Designing a nanobody against a Demequina thioredoxin family protein

This site on a thioredoxin family protein from Demequina poses a problem of mixed chemistry. Aromatic side chains lie close to acidic and basic ones, so a binder must cover nonpolar surface without stranding charges away from water. Every structure and outcome here is computed, not measured.

Target sequence: MAPRVSLLVRAGCHLCADARALVEQECATADVDWREVDVDAHERLAERFGDEVPVVIVDQQVVGFWRIDPARLRAALQAGPGSVHA

Starting nanobody: QVQLVESGGGLVQAGGSLRLSCAASGYTSSILGMGWYRQAPGKERELVAGILWFTGSTYYADSVKGRFTISRDNAKNTVYLQMNSLKPEDTAVYYCAAISGIPGFTKYWGQGTQVTVSS

Here is the predicted structure of the unmutated complex.
């Protein structure tokens, strides 16, 4: 099954290491699975998100890009998938 | 939808300064951030500077760090790019973009403003 959290990255992305460390720590604390997605492996993702990497998506919503706010990520993880209605 | 009105481009000698402005109007409550991008002839568009709506955090491309400053007037939904110590390699069309969460992570673009830096 797909993780709640996707971290979109790109090769040569200077901010991506910090975002990865943050996502890893916050997801571990919240006991939430996550995945890393290379936008260049998917043409539509590169077109849509490539200039804004790193991008953090939680429950199909973008919660941050470029520099990720830990408080916003934490709030999105705490909301849980059942409490978010599209 | 979001509409953007850019201003401030022009011709300037190397070492000079310009200040670009971009005012956002329309459905601005969904804006997550705004940024300046540039495209020189024969080159791909590149992100130059960005500012996040909620935190005010900024990002700069390495080629402009220390010379360019992005700022925002939150009350007016306007972003500025102060460009100092301009070099001929900064010559490009500069585009403002608003990054919106509605509909789902969409960029809205201005028409662009030419910046030309002569030696």
């Amino acid at each position: 099954m797909a993780p709640r959290v996707s971290l979109l990255v790109r090769a040569g992305c200077h901010l991506c290491a910090d975002a990865r460390a943050l996502v890893e720590q916050e997801c571990a604390t919240a006991d939430v699975d996550w995945r890393e997605v290379d936008v260049d492996a998917h043409e539509r993702l590169a077109e849509r998100f490539g200039d804004e990497v790193p991008v953090v998506i939680v429950d199909q919503q973008v919660v941050g890009f470029w520099r990720i706010d830990p408080a916003r990520l934490r709030a999105a993880l705490q909301a849980g998938p059942g409490s978010v209605h599209a | 939808q979001v509409q953007l009105v850019e201003s401030g481009g022009g011709l300037v000698q190397a070492g000079g300064s310009l200040r670009l402005s971009c005012a956002a109007s329309g459905y601005t409550s969904s804006i997550l951030g705004m940024g300046w991008y540039r495209q020189a002839p024969g080159k791909e568009r590149e992100l130059v500077a960005g500012i996040l709506w909620f935190t005010g955090s900024t990002y700069y491309a390495d080629s402009v760090k220390g010379r360019f400053t992005i700022s925002r007037d939150n009350a007016k939904n306007t972003v500025y790019l102060q460009m100092n110590s301009l070099k001929p390699e900064d010559t490009a069309v500069y585009y403002c973009a608003a990054i919106s969460g509605i509909p789902g992570f969409t960029k809205y673009w201005g028409q662009g403003t030419q910046v030309t830096v002569s030696s």

Residues are numbered sequentially along each chain, without an antibody numbering scheme. Initially, binder L32, L47, L52, I99 and F105 cover the target's F65 and W66, while binder Y37, R45 and K107 meet its acidic D51 and E52. Each variant is compared with the parent sequence, the best design up to that point.

1. If F54Y+I99D is tested, it should come out far behind the parent sequence. Binder F54 in CDR2 only grazes target R72, but I99 in CDR3 rests against target E52, F65 and W66. The variant has no reliable pose. Aspartate would put negative charge beside E52 and aromatic rings, a plausible but unisolated cause.

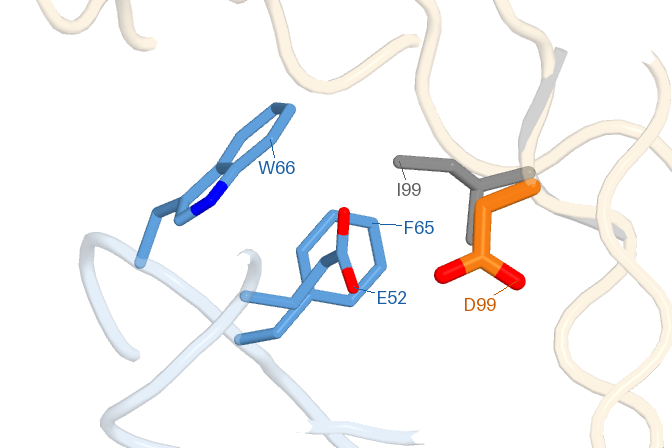
I99D on the parent's pose near target E52, F65 and W66, with the old side chain gray, the new one orange and target residues blue. The close-ups each come from a single predicted structure, whose polar contacts are dashed; the text counts only contacts that most of the models share.

2. The predicted effect of G33T+F105Y is much weaker binding. Binder G33 in CDR1 just reaches target F65, and F105 in CDR3 nestles among target F49, E52, V62 and F65. No dependable pose emerges. Threonine may crowd F65, or the tyrosine hydroxyl may fit poorly in largely nonpolar surroundings.

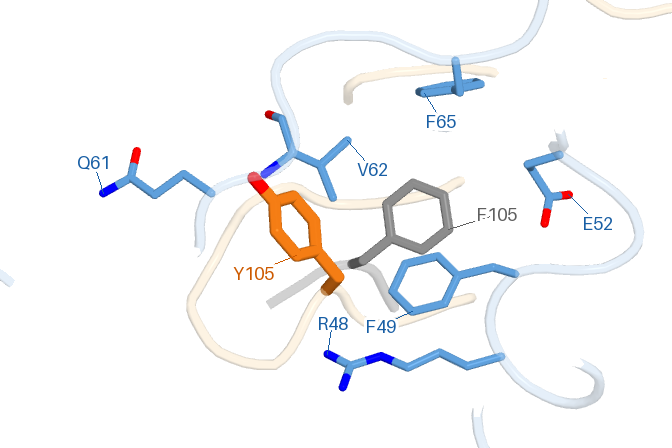
F105Y on the parent's pose, with target R48, F49, E52, V62 and F65.

3. Variant S57W+G101S is predicted to enhance affinity. In CDR2, serine 57 only brushes target R67, whereas tryptophan lies against target L15, W66 and R67. Position 101 in CDR3 makes no lasting target contact as either glycine or serine. The added burial probably outweighs a lost hydrogen bond from the binder T58 backbone to R67, although S101 could contribute indirectly. Both replacements enter the parent sequence.

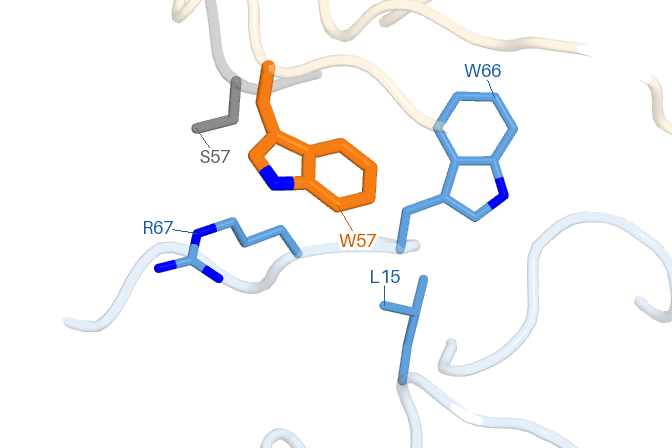
S57W with target L15, W66 and R67.

4. The model suggests that W57S+I99A+G104T leaves affinity far lower than before. Serine 57 gives up the tryptophan's contacts, and alanine 99 keeps target F65 but no longer reaches E52 or W66. Position 104 in CDR3 stays at the fringe of target R48. New contacts from binder F54 to target R72 and binder T55 to target D69 apparently do not compensate. Threonine might also restrict a loop conformation that glycine allows.

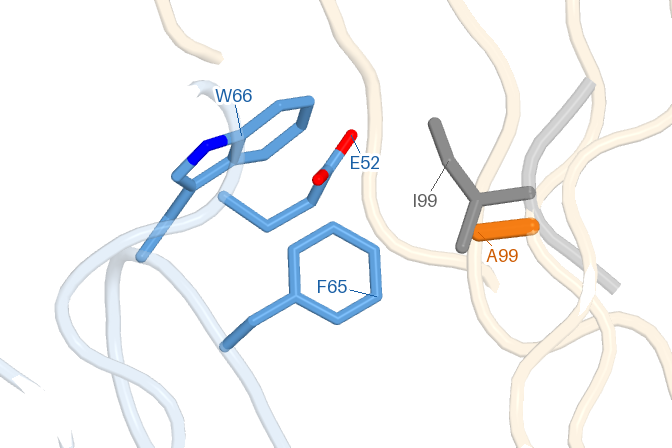
I99A with target E52, F65 and W66.

5. What W57S+I99R is expected to do is reduce binding sharply. Arginine 99 forms a salt bridge with target E52 and a hydrogen bond to the target R48 backbone, keeping F65 but losing W66. Meanwhile the tryptophan packing disappears, and binder K107 no longer rests on E52. A new salt bridge evidently does not guarantee a net gain.

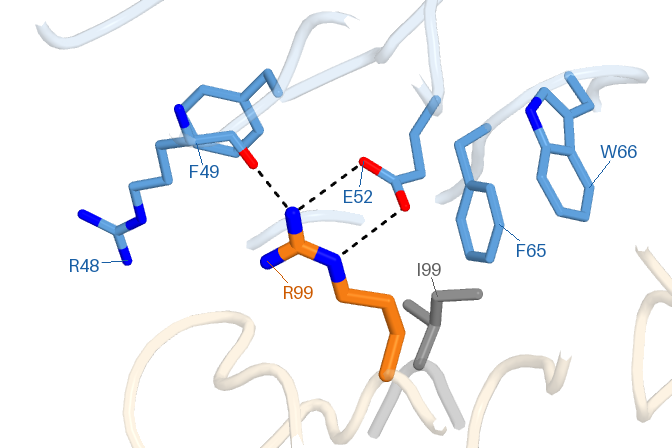
I99R with target R48, F49, E52, F65 and W66.

6. In short, T55D+W57S+I99A is predicted to bind better. S57 and A99 again shed contacts, but the pose shifts: binder F54 settles against target R67 and I68, and framework Y37 gains a hydrogen bond to target D51. Aspartate 55 in CDR2 lightly touches R67, where threonine had no stable contact, and charge attraction may favor this arrangement. Variant 4 shares W57S+I99A, so the difference lies in adding D55, keeping G104, or both. All three replacements are carried forward.

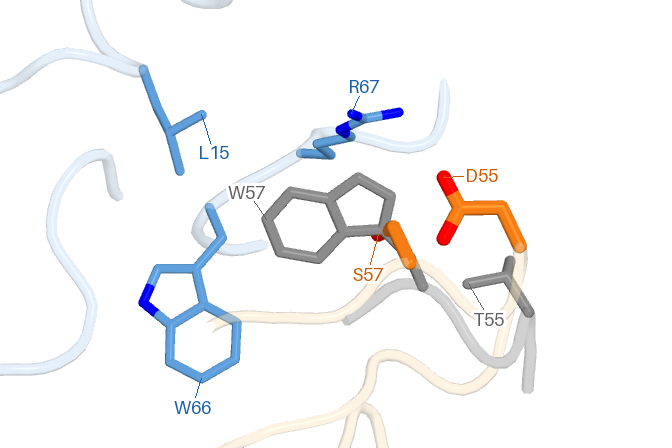
W57S and T55D with target L15, W66 and R67.

7. If F54L+F105Y is tested, it should fall well behind the parent sequence. Binder F54 now covers target R67, I68 and D69, while F105 fills its hydrophobic site and hydrogen-bonds through its backbone to target R48. The variant cannot be placed with confidence. F105Y recurs from variant 2, which casts suspicion on the hydroxyl without isolating it.

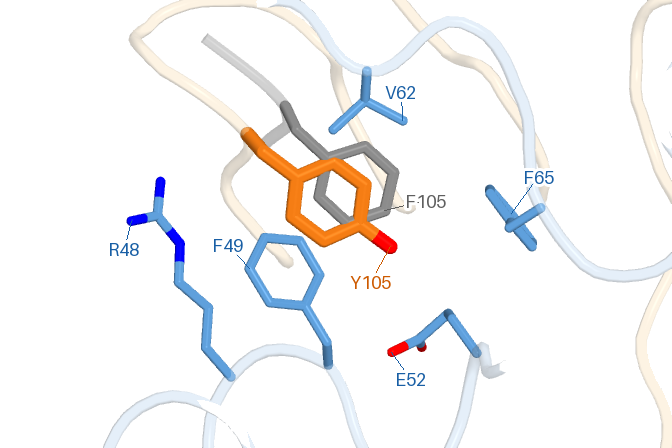
F105Y with target R48, F49, E52, V62 and F65.

8. The expected effect of G50D+S57R is that binding gets much weaker. These CDR2 positions only skim target W66 and R67, respectively, and the variant finds no reliable pose. Aspartate 50 may bury a charge against W66, and arginine 57 may repel R67.

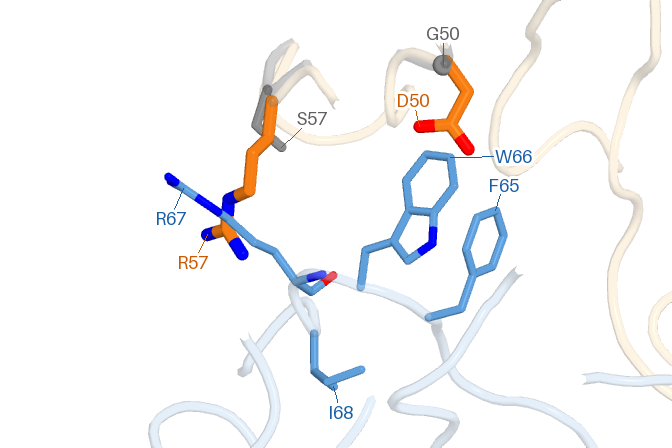
S57R and G50D on the parent's pose, with target F65, W66, R67 and I68.

9. Variant L52F+F54W is predicted to lower affinity greatly. Binder L52 in CDR2 fits against target F65, W66 and R67, next to the surface covered by binder F54. With both enlarged, the pose becomes uncertain, perhaps because the closely fitted loop cannot accommodate the extra volume.

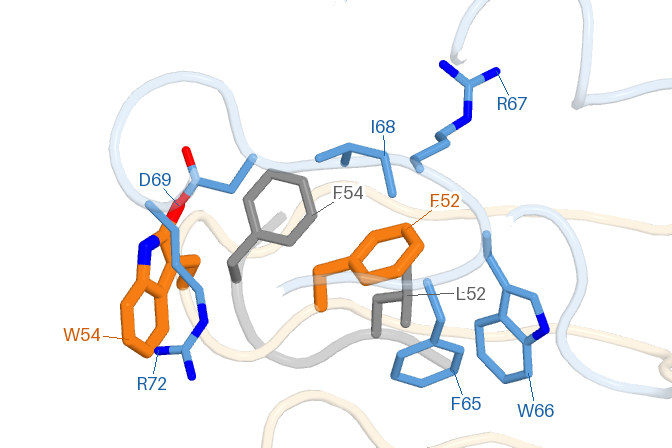
F54W and L52F with target F65, W66, R67, I68, D69 and R72.

10. The model suggests that G33W+G50M+F105V leaves affinity far below the parent's. No credible pose remains. Large side chains replace glycines bordering target F65 and W66, while valine is probably too short to span target F49, V62 and F65 as phenylalanine does. Crowding and an unfilled cavity could both contribute.

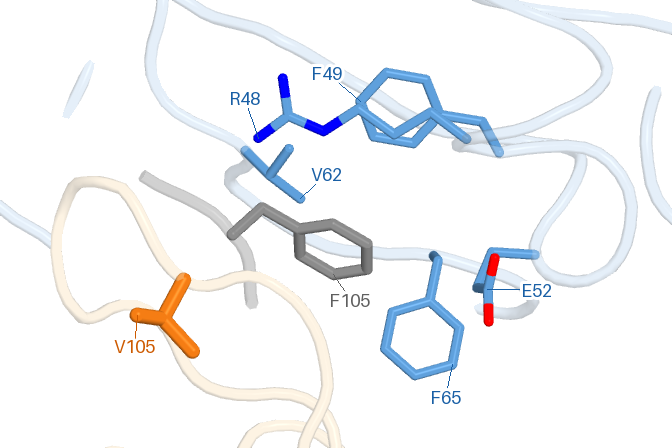
F105V on the parent's pose, with target R48, F49, E52, V62 and F65.

11. What G50A+F105T+K107P is expected to do is cut binding severely. The complex has no trustworthy pose. Alanine adds a methyl group near target W66, and threonine removes the ring at 105. Proline cannot reproduce the salt bridge from K107 to target E52 and may distort CDR3. The individual effects cannot be separated.

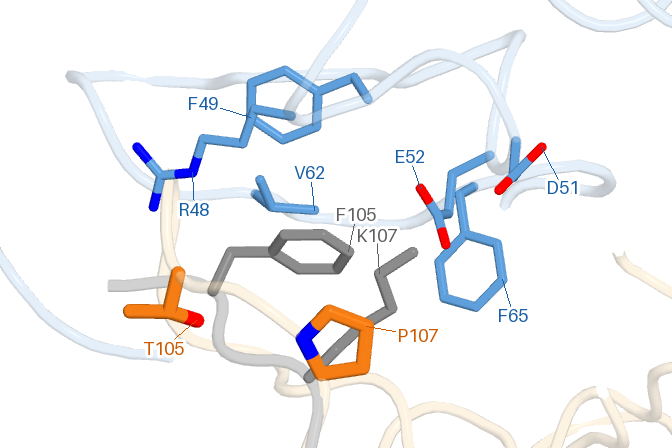
F105T and K107P on the parent's pose, with target R48, F49, D51, E52, V62 and F65.

12. Put briefly, G50R+L52F is predicted to bind much worse. Both replacements add bulk where the parent meets target W66, and no convincing pose results. Acidic, nonpolar and basic residues at binder position 50 have all accompanied large predicted losses. This suggests limited space, though each came with other replacements.

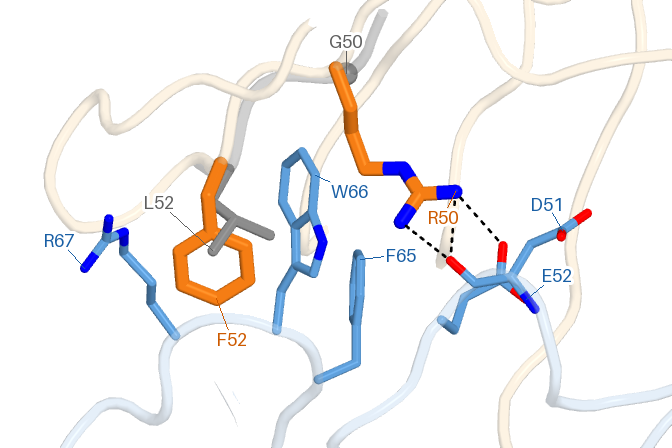
L52F and G50R with target D51, E52, F65, W66 and R67.

13. If L52P+S57G is tested, it should trail the parent sequence by a wide margin. The model cannot settle on a pose. Proline would forfeit much of leucine's reach across target F65, W66 and R67 and constrain the backbone, while glycine 57 could loosen the same loop.

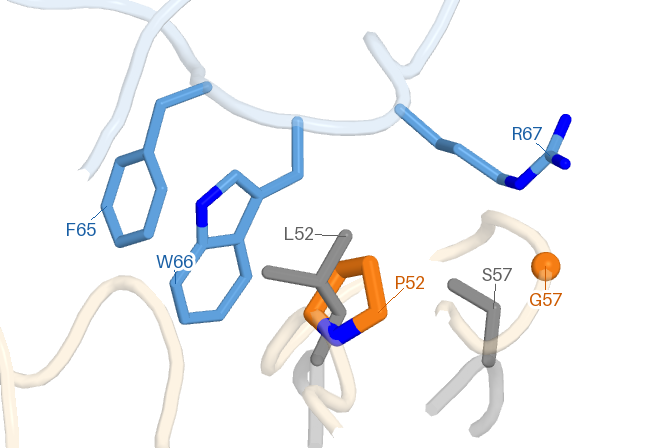
L52P and S57G with target F65, W66 and R67.

14. The predicted effect of Y59R+S101N is stronger binding. Tyrosine 59 in CDR2 lies against target L15 and W66; arginine keeps W66 and adds a hydrogen bond to the target V53 backbone. Position 101 trades a hydrogen bond to target R72 for one to the target V62 backbone. Because backbone groups move less than side chains, these bonds may anchor the binder well enough to offset a lost bond from binder G104 to target R48. Both replacements join the parent sequence and share the credit.

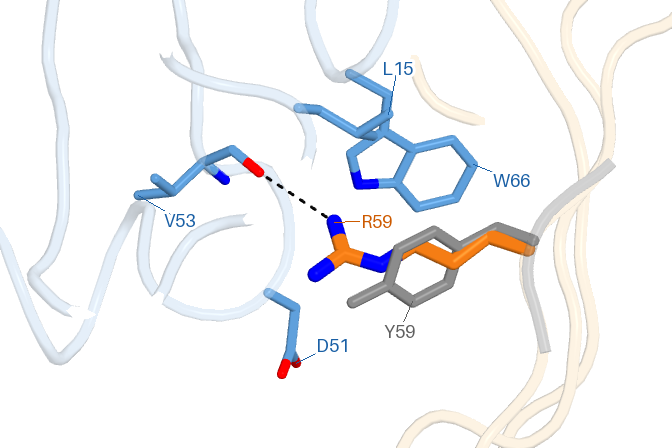
Y59R with target L15, D51, V53 and W66.

15. Variant F54K+P103Y is predicted to lower affinity substantially. Lysine 54 forms a salt bridge with target D69 but abandons R67 and I68. In CDR3, position 103 exchanges a glancing contact with target Q61 for one with R48, and the N101 backbone gains a hydrogen bond to Q61. These polar gains probably cannot repay the lost ring packing, and removing proline may also relax the loop.

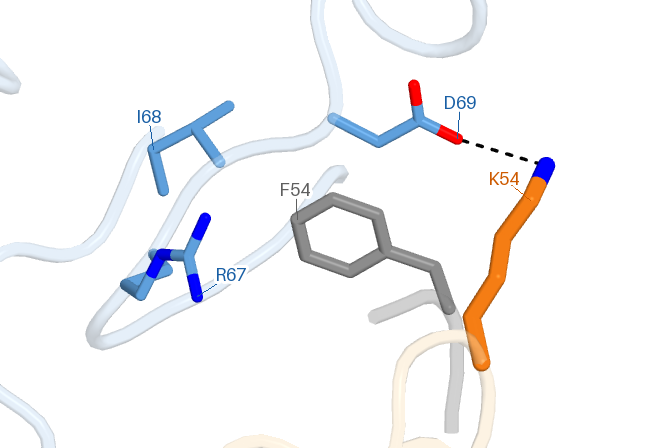
F54K with target R67, I68 and D69.

16. The model suggests that F54I+F105W leaves affinity lower than before. Isoleucine 54 retains only target D69. Tryptophan 105 preserves the phenylalanine's contacts and adds both packing against target R48 and a hydrogen bond to its backbone. The contacts point to position 54 as the likelier cause, although strain from the larger ring remains possible.

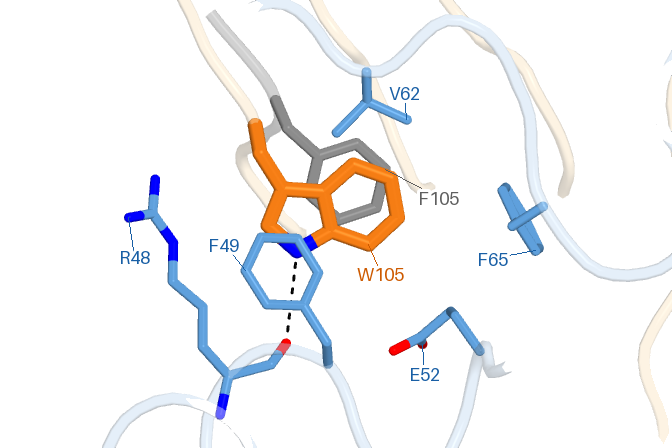
F105W with target R48, F49, E52, V62 and F65.

17. What F54S+R59Y is expected to do is reduce binding greatly. Serine 54 makes no persistent contact. Tyrosine 59 touches target L15 and R67 but loses the arginine's hold on W66 and the V53 backbone, while binder K107 gains a salt bridge to target D51. Earlier parents carried Y59, so the missing ring at 54 plausibly explains much of the decline.

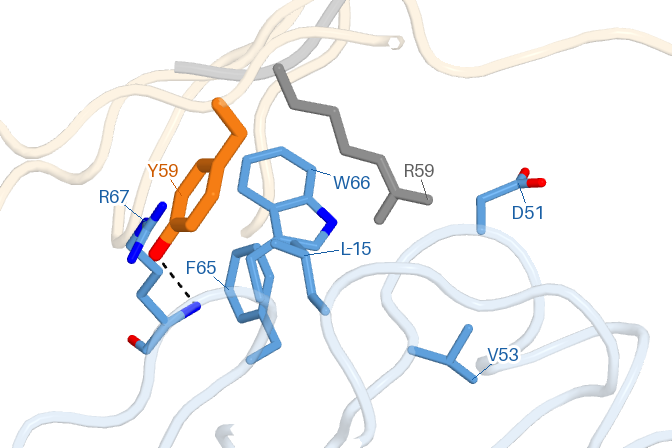
R59Y with target L15, D51, V53, F65, W66 and R67.

The best design overall is variant 14, which differs from the start by T55D+Y59R+I99A+G101N. It has a confidently modelled interface and is predicted to bind far better than the starting nanobody.

Final sequence: QVQLVESGGGLVQAGGSLRLSCAASGYTSSILGMGWYRQAPGKERELVAGILWFDGSTRYADSVKGRFTISRDNAKNTVYLQMNSLKPEDTAVYYCAAASNIPGFTKYWGQGTQVTVSS

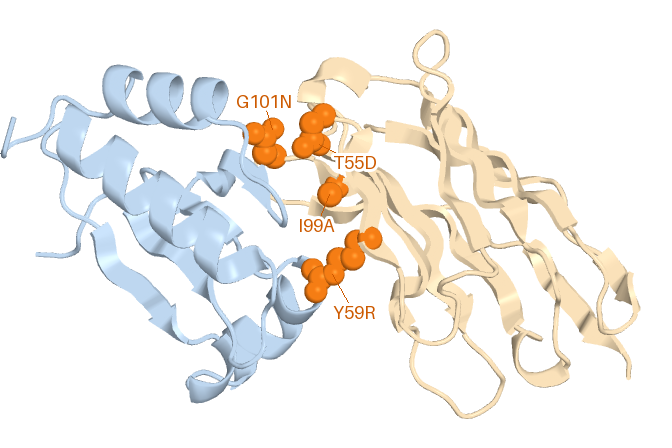
The final complex, with the target pale blue, the binder pale orange and side chains that differ from the start as orange spheres.

For this target, the predictions favor closely fitted hydrophobic side chains supported by well-placed polar ones. Binder L32, L47, L52 and A99 cover target F65 and W66, with the small alanine sufficing in the final pose. Phenylalanine is preferred at binder position 105, among target F49, V62 and F65, and at 54, across target R67, I68 and D69. Around them, binder D55 and K107 form salt bridges with target R67 and E52, and Y37 hydrogen-bonds to target D51. Binder R59 and N101 donate hydrogen bonds to the target backbone at V53 and V62.

The predictions argue against enlarging binder G33, G50 or G104, replacing L52 with phenylalanine or proline, charging position 99, shrinking or hydroxylating F105, and trading the F54 ring for a salt bridge. Because every variant combines replacements, these preferences are inferences from recurring patterns and modelled contacts.